The target is a four helix bundle protein from Pseudomonadota: MEREFKHPQIFADVLTLSQLYYPLHNNLPKPFRFAVGELILSELAECLRLIVLANAVDKQNAAGRTEGGAYVRKVRASVEVIRGFLLLAWKLKFVSHGAMTELSSRLEAIAKQAARWEQWFERSA

The starting design is a 63-residue minibinder with three helices: QDLREEIKEFFKEVFSPEMIEKIVERLKEVVAKAEEGDEDFDEEDVEMAEEFIEILEEVLAEQ

Folding the sequences together gives this model.
């Protein structure tokens, strides 16, 4: 079986997504930035935190692997929340089609990695 | 007008009532800060916030 997860890659991809988002954040209308934009930033930070926690569990221990799976499921949930907020921003025309295309591509890559990582934890647990 | 209804449907489909309530709470903070004299938010910001609050409270009422 060649299924392999590389935790450094998903972390780097979330960092890249965050870097792409910051200029867009600063250009959002102020009420939307405060109400929604700050929630996007919070979810991005939460993703990074959860990735670190998932990577730090005791993978040789069944309880540790179960815990890691739970962190990764939360990463997947946060990715979907971020996707929803960005789609809203795009529908409201605060984010261009080109920017949304790039952000969506990055989110999909992160989602695929998180799904593989969760599957790894589930099989190991 | 059409956009308003599209936004309502989007919120109903994508966000939980709990998340919509959180967004409304934050939008109400924009209005409150402007009323307290906070220079970060001008008249246009308040108008936008109030329009979103109206839309989202309609969504919550229909849920």

The site spans two stretches of the target. One runs from Lys30 to Leu39 and includes Pro31, Phe34 and Glu38. The other includes Gly84, Phe85, Leu87, Leu88 and Lys91. Every structure and outcome here is a computed prediction, untested by experiment. Each candidate is compared with the parent sequence, the best design up to that point, and all mutations are in the binder.

## Candidate 1: positions 23, 40 and 48

The mutations are Ile23 to Val, Asp40 to Glu and Met48 to Phe. Ile23 touches target Val36, the Asp40 backbone hydrogen-bonds to target Lys30, and Met48 lies against target Pro29 and Pro31.

Predicted affinity rises, and this becomes the parent sequence. Val23 meets target Phe85, Glu40 keeps the backbone bond, and Phe48 reaches target Pro31, Phe32 and Phe94. A ring plausibly suits that aromatic patch, though the three effects cannot be separated.

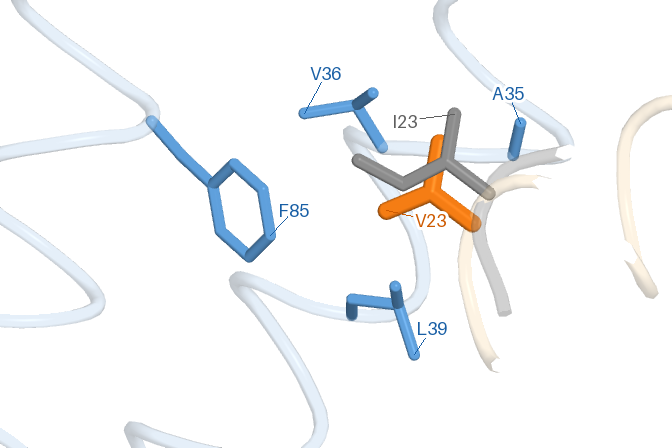
Ile23 to Val, with the old side chain gray, the new one orange, and target Ala35, Val36, Leu39 and Phe85 blue. These views use one predicted model apiece and draw its polar contacts as dashes; some don't hold up in repeat predictions, and the text doesn't count them.

## Candidate 2: positions 19 and 27

Met19 to Leu and Leu27 to Thr alter the second helix, where Met19 touches target Val81 and Phe85, and Leu27 touches target Ala35.

Predicted affinity is about the same, so the parent sequence stays. Leu19 keeps both partners, while Thr27 only grazes Ala35, suggesting that this contact matters little.

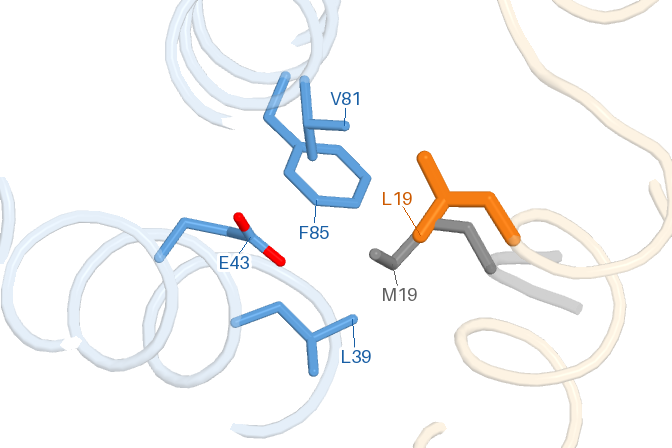
Met19 to Leu, near target Val81 and Phe85.

## Candidate 3: positions 19, 23 and 30

This candidate combines Met19 to Val, Val23 to Ile and Val30 to Thr. On the target, Met19 contacts Val81 and Phe85, Val23 contacts Phe85, and Val30 contacts Pro31 and Phe34.

It scores far below the parent sequence. Val19 loses Val81, Ile23 shifts back to target Val36, and Thr30 hardly reaches either partner. Thinner hydrophobic contact in two places may explain the drop.

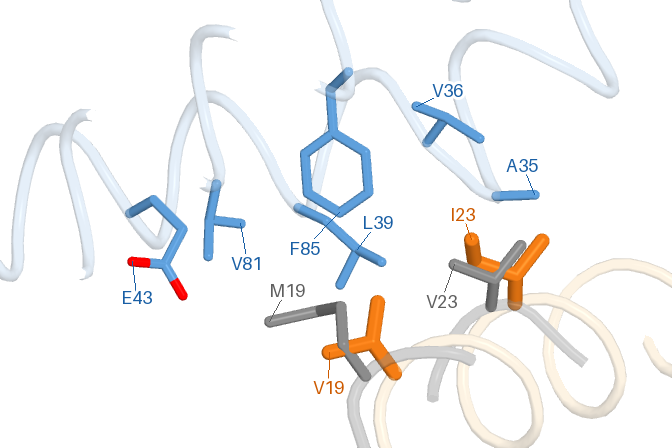
Val23 to Ile and Met19 to Val, with target Val36, Val81 and Phe85.

## Candidate 4: positions 10 and 23

Phe10 to Ser comes with Val23 to Met. Phe10 lies across target Gly84, Leu87, Leu88 and Lys91, and Val23 touches target Phe85.

Predicted affinity falls sharply. Ser10 hydrogen-bonds to Lys91, and Met23 touches target Val36 as well as Phe85. These additions probably cannot repay the loss of a ring covering two leucines.

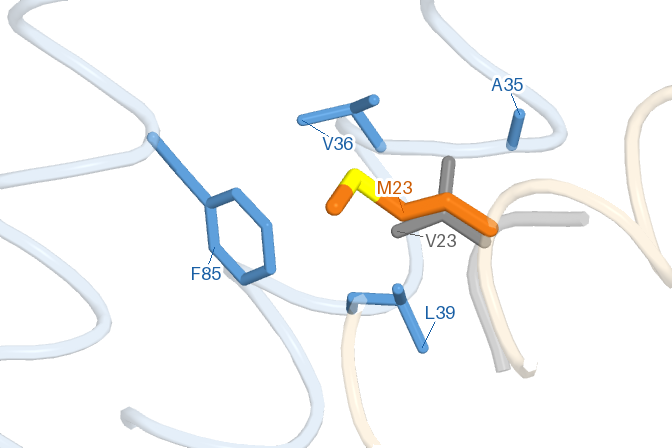
Val23 to Met, beside target Val36 and Phe85.

## Candidate 5: positions 33 and 58

Next come Lys33 to Arg and Glu58 to Lys. Lys33 rests against target Phe34, while Glu58 has no lasting target contact.

The candidate scores level with the parent sequence and is not kept. Arg33 offers Phe34 a similarly long side chain, and Lys58 stays off the interface, which may be why reversing its charge does so little.

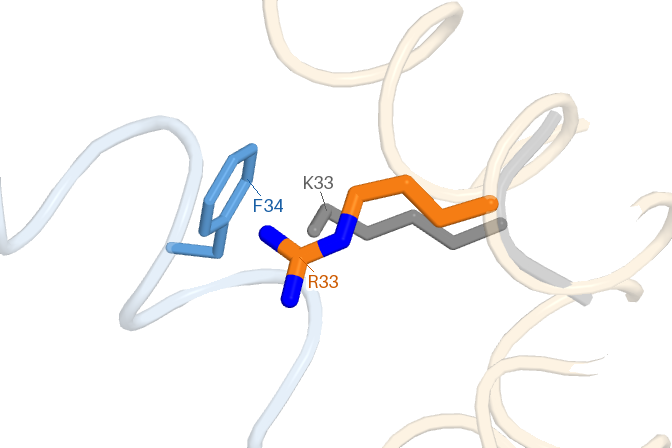
Lys33 to Arg, next to target Phe34.

## Candidate 6: positions 10 and 30

Phe10 to Met replaces the ring over target Gly84, Leu87, Leu88 and Lys91. Val30 to Thr changes a neighbor of target Pro31 and Phe34.

This design is predicted to bind much more weakly. Met10 holds only the leucines, Thr30 makes faint contact, and binder Lys33 leaves Phe34. Both the missing ring and the added polarity could contribute.

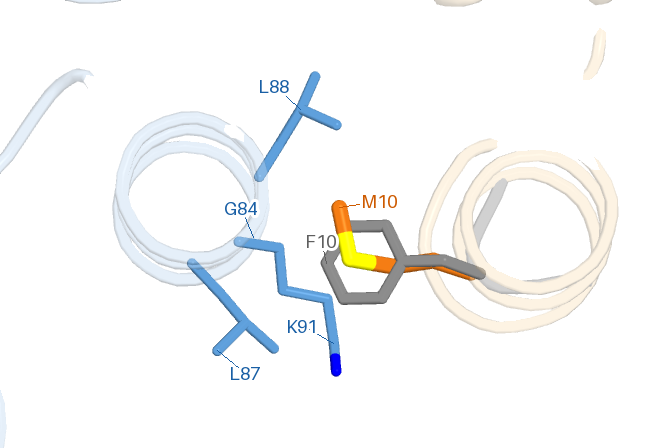
Phe10 to Met, with target Gly84, Leu87, Leu88 and Lys91.

## Candidate 7: positions 10 and 19

The mutations are Phe10 to Tyr and Met19 to Ile. Phe10 covers target Gly84, Leu87, Leu88 and Lys91, and Met19 meets target Val81 and Phe85.

Predicted affinity is higher, making this the parent sequence. Tyr10 retains the leucine and lysine contacts and hydrogen-bonds to the Gly84 backbone, while Ile19 keeps methionine's partners. Glycine has no side chain to shield its backbone, so the bond is a plausible source of the gain, though Ile19 may also help.

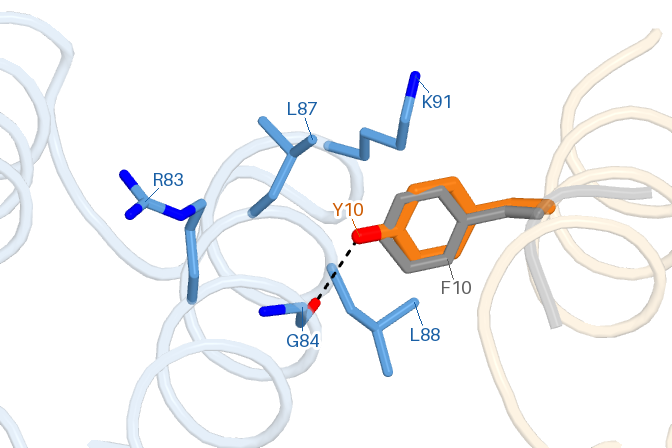
Phe10 to Tyr, with target Gly84, Leu87, Leu88 and Lys91.

## Candidate 8: positions 11, 14 and 40

Phe11 to Ile, Val14 to Thr and Glu40 to Lys arrive together. Phe11 touches target Leu88, Val14 grazes target Gly84, and Glu40 hydrogen-bonds to target Lys30.

Predicted affinity hardly moves, and the parent sequence stands. All three contacts survive. Position 40 bonds through its backbone, which probably explains its tolerance of either charge.

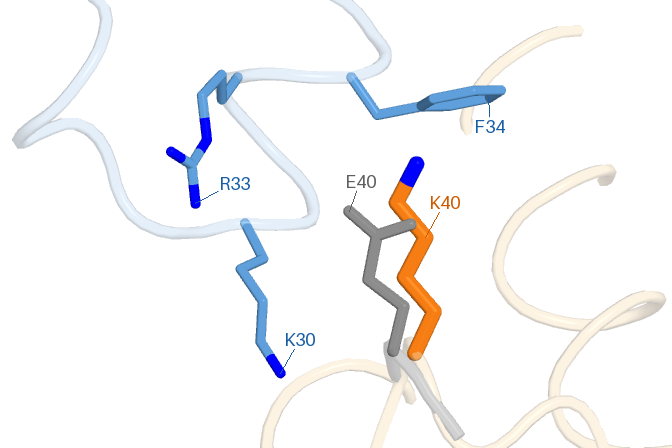
Glu40 to Lys, near target Lys30, Arg33 and Phe34.

## Candidate 9: positions 19, 26 and 29

Here Ile19 to Leu joins Arg26 to Glu and Glu29 to Ser. Arg26 hydrogen-bonds to the backbone of target Phe34 and lies along target Phe34, Ala35, Glu38 and Leu39. Glu29 also touches Phe34, and Ile19 meets target Val81 and Phe85.

Predicted affinity is far lower. Leu19 preserves its contacts, but Glu26 keeps only Ala35, and Ser29 has no stable partner. The likely costs are the lost bond, reduced coverage of Phe34 and a negative charge near Glu38.

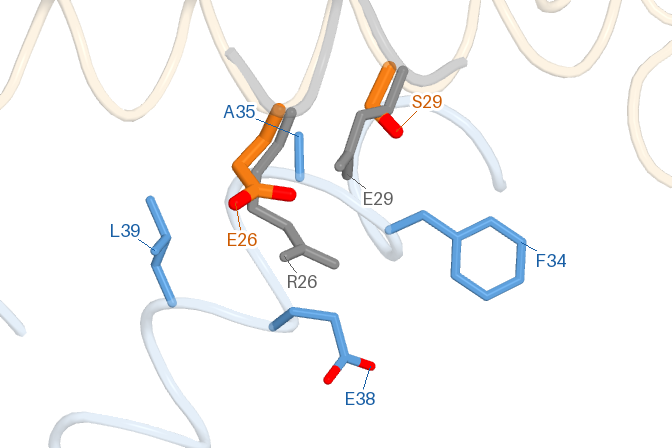
Arg26 to Glu and Glu29 to Ser, facing target Phe34, Ala35, Glu38 and Leu39.

## Candidate 10: positions 26 and 40

Arg26 to Phe is paired with Glu40 to Ala. Arg26 spans the target patch from Phe34 to Leu39, and the Glu40 backbone bonds to target Lys30.

The pair scores well below the parent sequence. Ala40 keeps its bond, whereas Phe26 touches only target Ala35 and Leu39. Phenylalanine cannot donate arginine's hydrogen bond, and hydrophobic bulk seems a poor substitute.

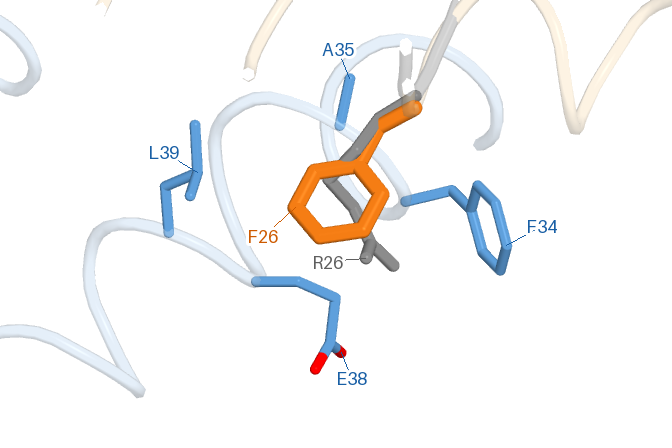
Arg26 to Phe, with target Phe34, Ala35, Glu38 and Leu39.

## Candidate 11: positions 41 and 58

This candidate carries Phe41 to Trp and Glu58 to Lys. Phe41, in a binder loop, touches target Lys30 and Phe34, while Glu58 is off the interface.

With predicted affinity essentially unchanged, neither is carried forward. Trp41 adds target Pro31, but binder Val30 loses Pro31 and binder Lys33 loses Phe34. The larger ring may simply redistribute contact.

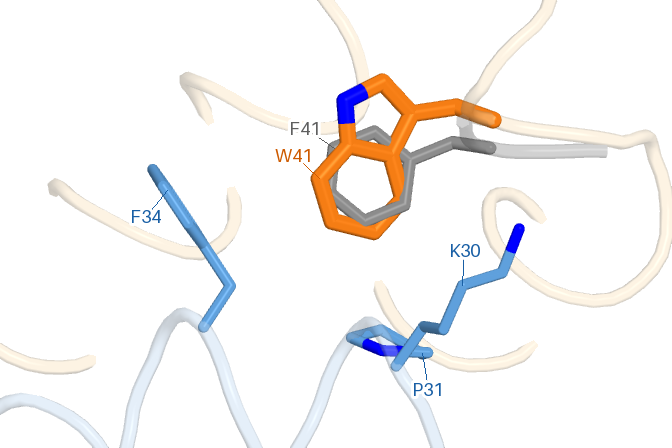
Phe41 to Trp, beside target Lys30, Pro31 and Phe34.

## Candidate 12: positions 30, 40 and 58

Val30 to Thr accompanies Glu40 to Lys and Glu58 to Lys. Val30 sits against target Pro31 and Phe34, Glu40 bonds to target Lys30, and Glu58 has no regular partner.

Predicted affinity falls. Lys40 keeps the backbone bond, but Thr30 loses Phe34, as do binder Lys33 and Phe41. Both lysine mutations appear in earlier neutral candidates, so suspicion falls on threonine, which puts a hydroxyl in a hydrophobic spot.

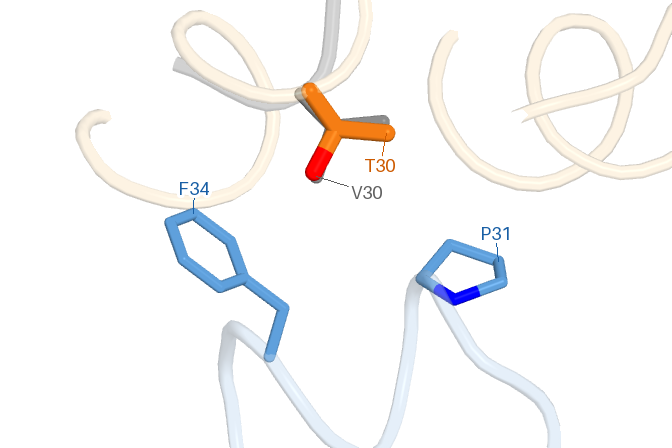
Val30 to Thr, against target Pro31 and Phe34.

## Candidate 13: positions 26 and 48

The mutations are Arg26 to Ile and Phe48 to Trp. Arg26 bonds to the backbone of target Phe34, and Phe48 contacts target Pro31, Phe32 and Phe94.

The result is predicted to bind far more weakly. Trp48 keeps the same partners, but Ile26 reaches only target Ala35 and Leu39, and binder Glu29 and Lys33 lose Phe34. Removing arginine is the likelier cause, although tryptophan's bulk could contribute.

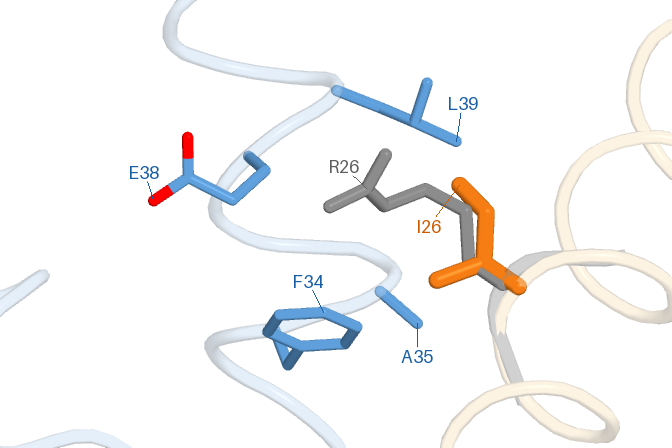
Arg26 to Ile, near target Phe34, Ala35, Glu38 and Leu39.

## Candidate 14: positions 10 and 19

Tyr10 to His comes with Ile19 to Met. Tyr10 bonds to the backbone of target Gly84 and covers target Leu87, Leu88 and Lys91. Ile19 touches target Val81 and Phe85.

Predicted affinity holds steady, and the parent sequence is retained. Met19 has the same partners, and His10 supplies both a ring and the Gly84 bond. This design differs from candidate 1 only at position 10, which indirectly supports the value of that bond.

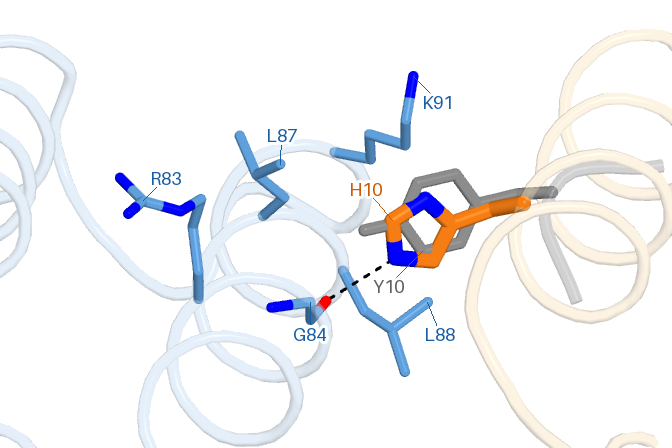
Tyr10 to His, with target Gly84, Leu87, Leu88 and Lys91.

## Candidate 15: positions 14, 27 and 40

Val14 to Thr, Leu27 to Phe and Glu40 to Lys are combined. On the target, Val14 brushes Gly84, Leu27 touches Ala35 and Glu40 bonds to Lys30.

The candidate scores about even with the parent sequence, which stays. Positions 14 and 40 behave as before, while Phe27 spreads over target Pro31, Phe32, Ala35 and Val36. The contacts do not explain why this broader reach brings no gain.

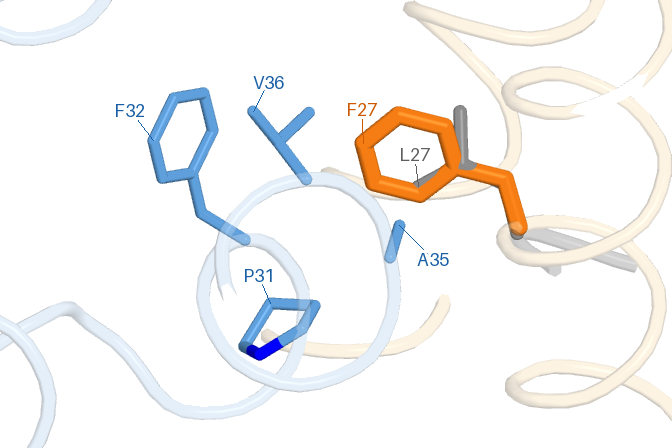
Leu27 to Phe, among target Pro31, Phe32, Ala35 and Val36.

## Candidate 16: positions 10, 26 and 40

Tyr10 to Asn, Arg26 to Lys and Glu40 to Arg change residues that hydrogen-bond to target Gly84, Phe34 and Lys30, respectively.

Predicted affinity falls steeply. Only position 40 keeps its bond. Asn10 just skims the surface, and Lys26 touches target Ala35 and forms a salt bridge with target Glu38. That charge pair apparently cannot offset losing a ring and both bonds to the target backbone.

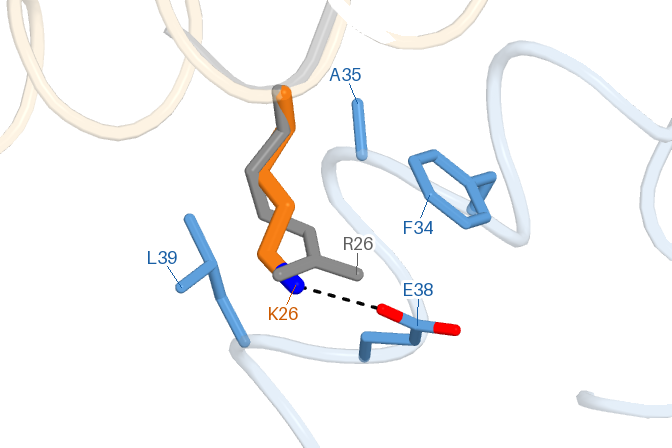
Arg26 to Lys, facing target Phe34, Ala35, Glu38 and Leu39.

## Candidate 17: positions 26, 48 and 52

This candidate has Arg26 to Glu, Phe48 to Pro and Phe52 to Tyr. Arg26 bonds to target Phe34, Phe48 meets target Pro31, Phe32 and Phe94, and Phe52 also touches Phe32.

Predicted affinity is much lower. Glu26 loses the bond, Pro48 retains only Pro31, and Tyr52 grazes target Leu92 and Phe94. Any of these could hurt, and proline may also distort the binder's third helix.

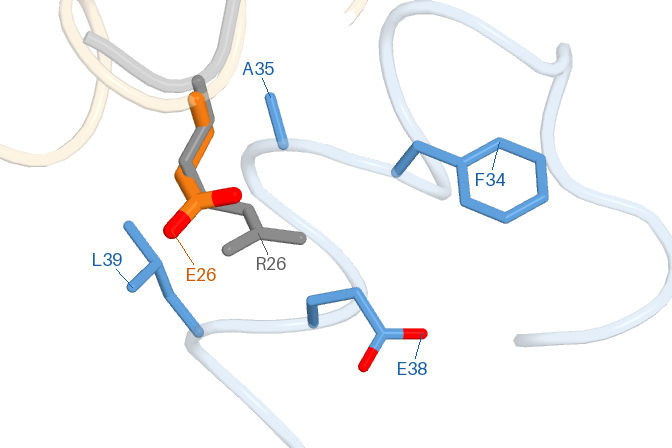
Arg26 to Glu, with target Phe34, Ala35, Glu38 and Leu39.

## Candidate 18: positions 41 and 45

Phe41 to Asp is paired with Asp45 to Ile. Phe41 lies against target Lys30 and Phe34, while Asp45 touches target Pro31 and forms a salt bridge with Lys30.

The design scores far below the parent sequence. Asp41 takes over the salt bridge and Ile45 meets Pro31 and Phe34, but binder Arg26, Glu29 and Lys33 no longer rest against Phe34. Exchanging the charged and hydrophobic roles seems to unsettle the cluster around that ring.

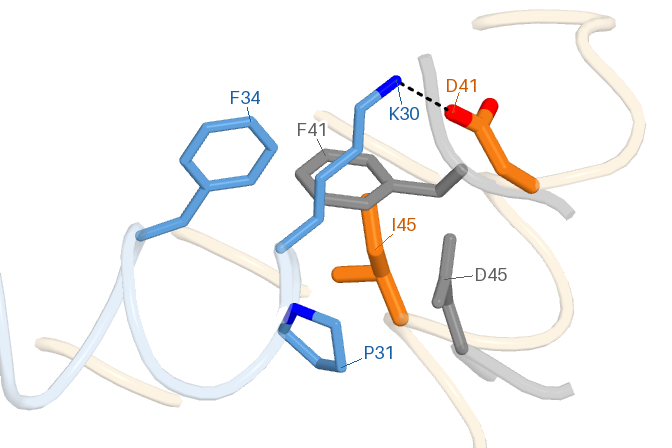
Asp45 to Ile and Phe41 to Asp, beside target Lys30, Pro31 and Phe34.

## What this target wants

The best design overall is candidate 7: QDLREEIKEYFKEVFSPEIIEKVVERLKEVVAKAEEGDEEFDEEDVEFAEEFIEILEEVLAEQ

It carries Phe10 to Tyr, Met19 to Ile, Ile23 to Val, Asp40 to Glu and Met48 to Phe. It is predicted to bind more tightly than the starting design, and its interface is modelled with confidence.

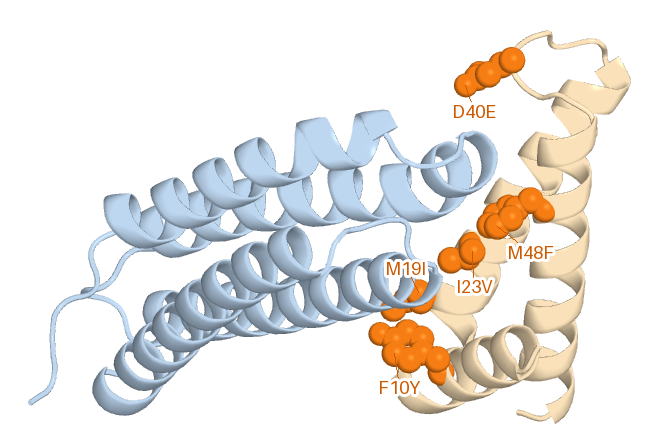
The final complex, with the target pale blue, the binder pale orange and side chains that differ from the start as orange spheres.

Because mutations always come in groups, preferences at single positions are inferences. The predictions favor two binder side chains that each cover target surface and hydrogen-bond to its backbone: tyrosine or histidine at position 10, reaching Gly84, and arginine at position 26, reaching Phe34. Every candidate that replaces Arg26 or removes the ring at position 10 scores far lower.

Around these, the predictions favor hydrophobic binder residues: Val30 and an aromatic at position 41 against target Phe34, Phe48 by target Phe32 and Phe94, and Val23 with isoleucine or methionine at position 19 against target Phe85. Binder Glu6 and Asp45 supply salt bridges to target Lys91 and Lys30.

Binder positions 11, 14, 27, 33, 40 and 58 appear tolerant. The predictions argue against threonine at position 30, proline at position 48 and swapping the roles of positions 41 and 45. Extra contacts alone do not reliably raise predicted affinity, so the favored designs first preserve both bonds to the target backbone and the cluster around target Phe34.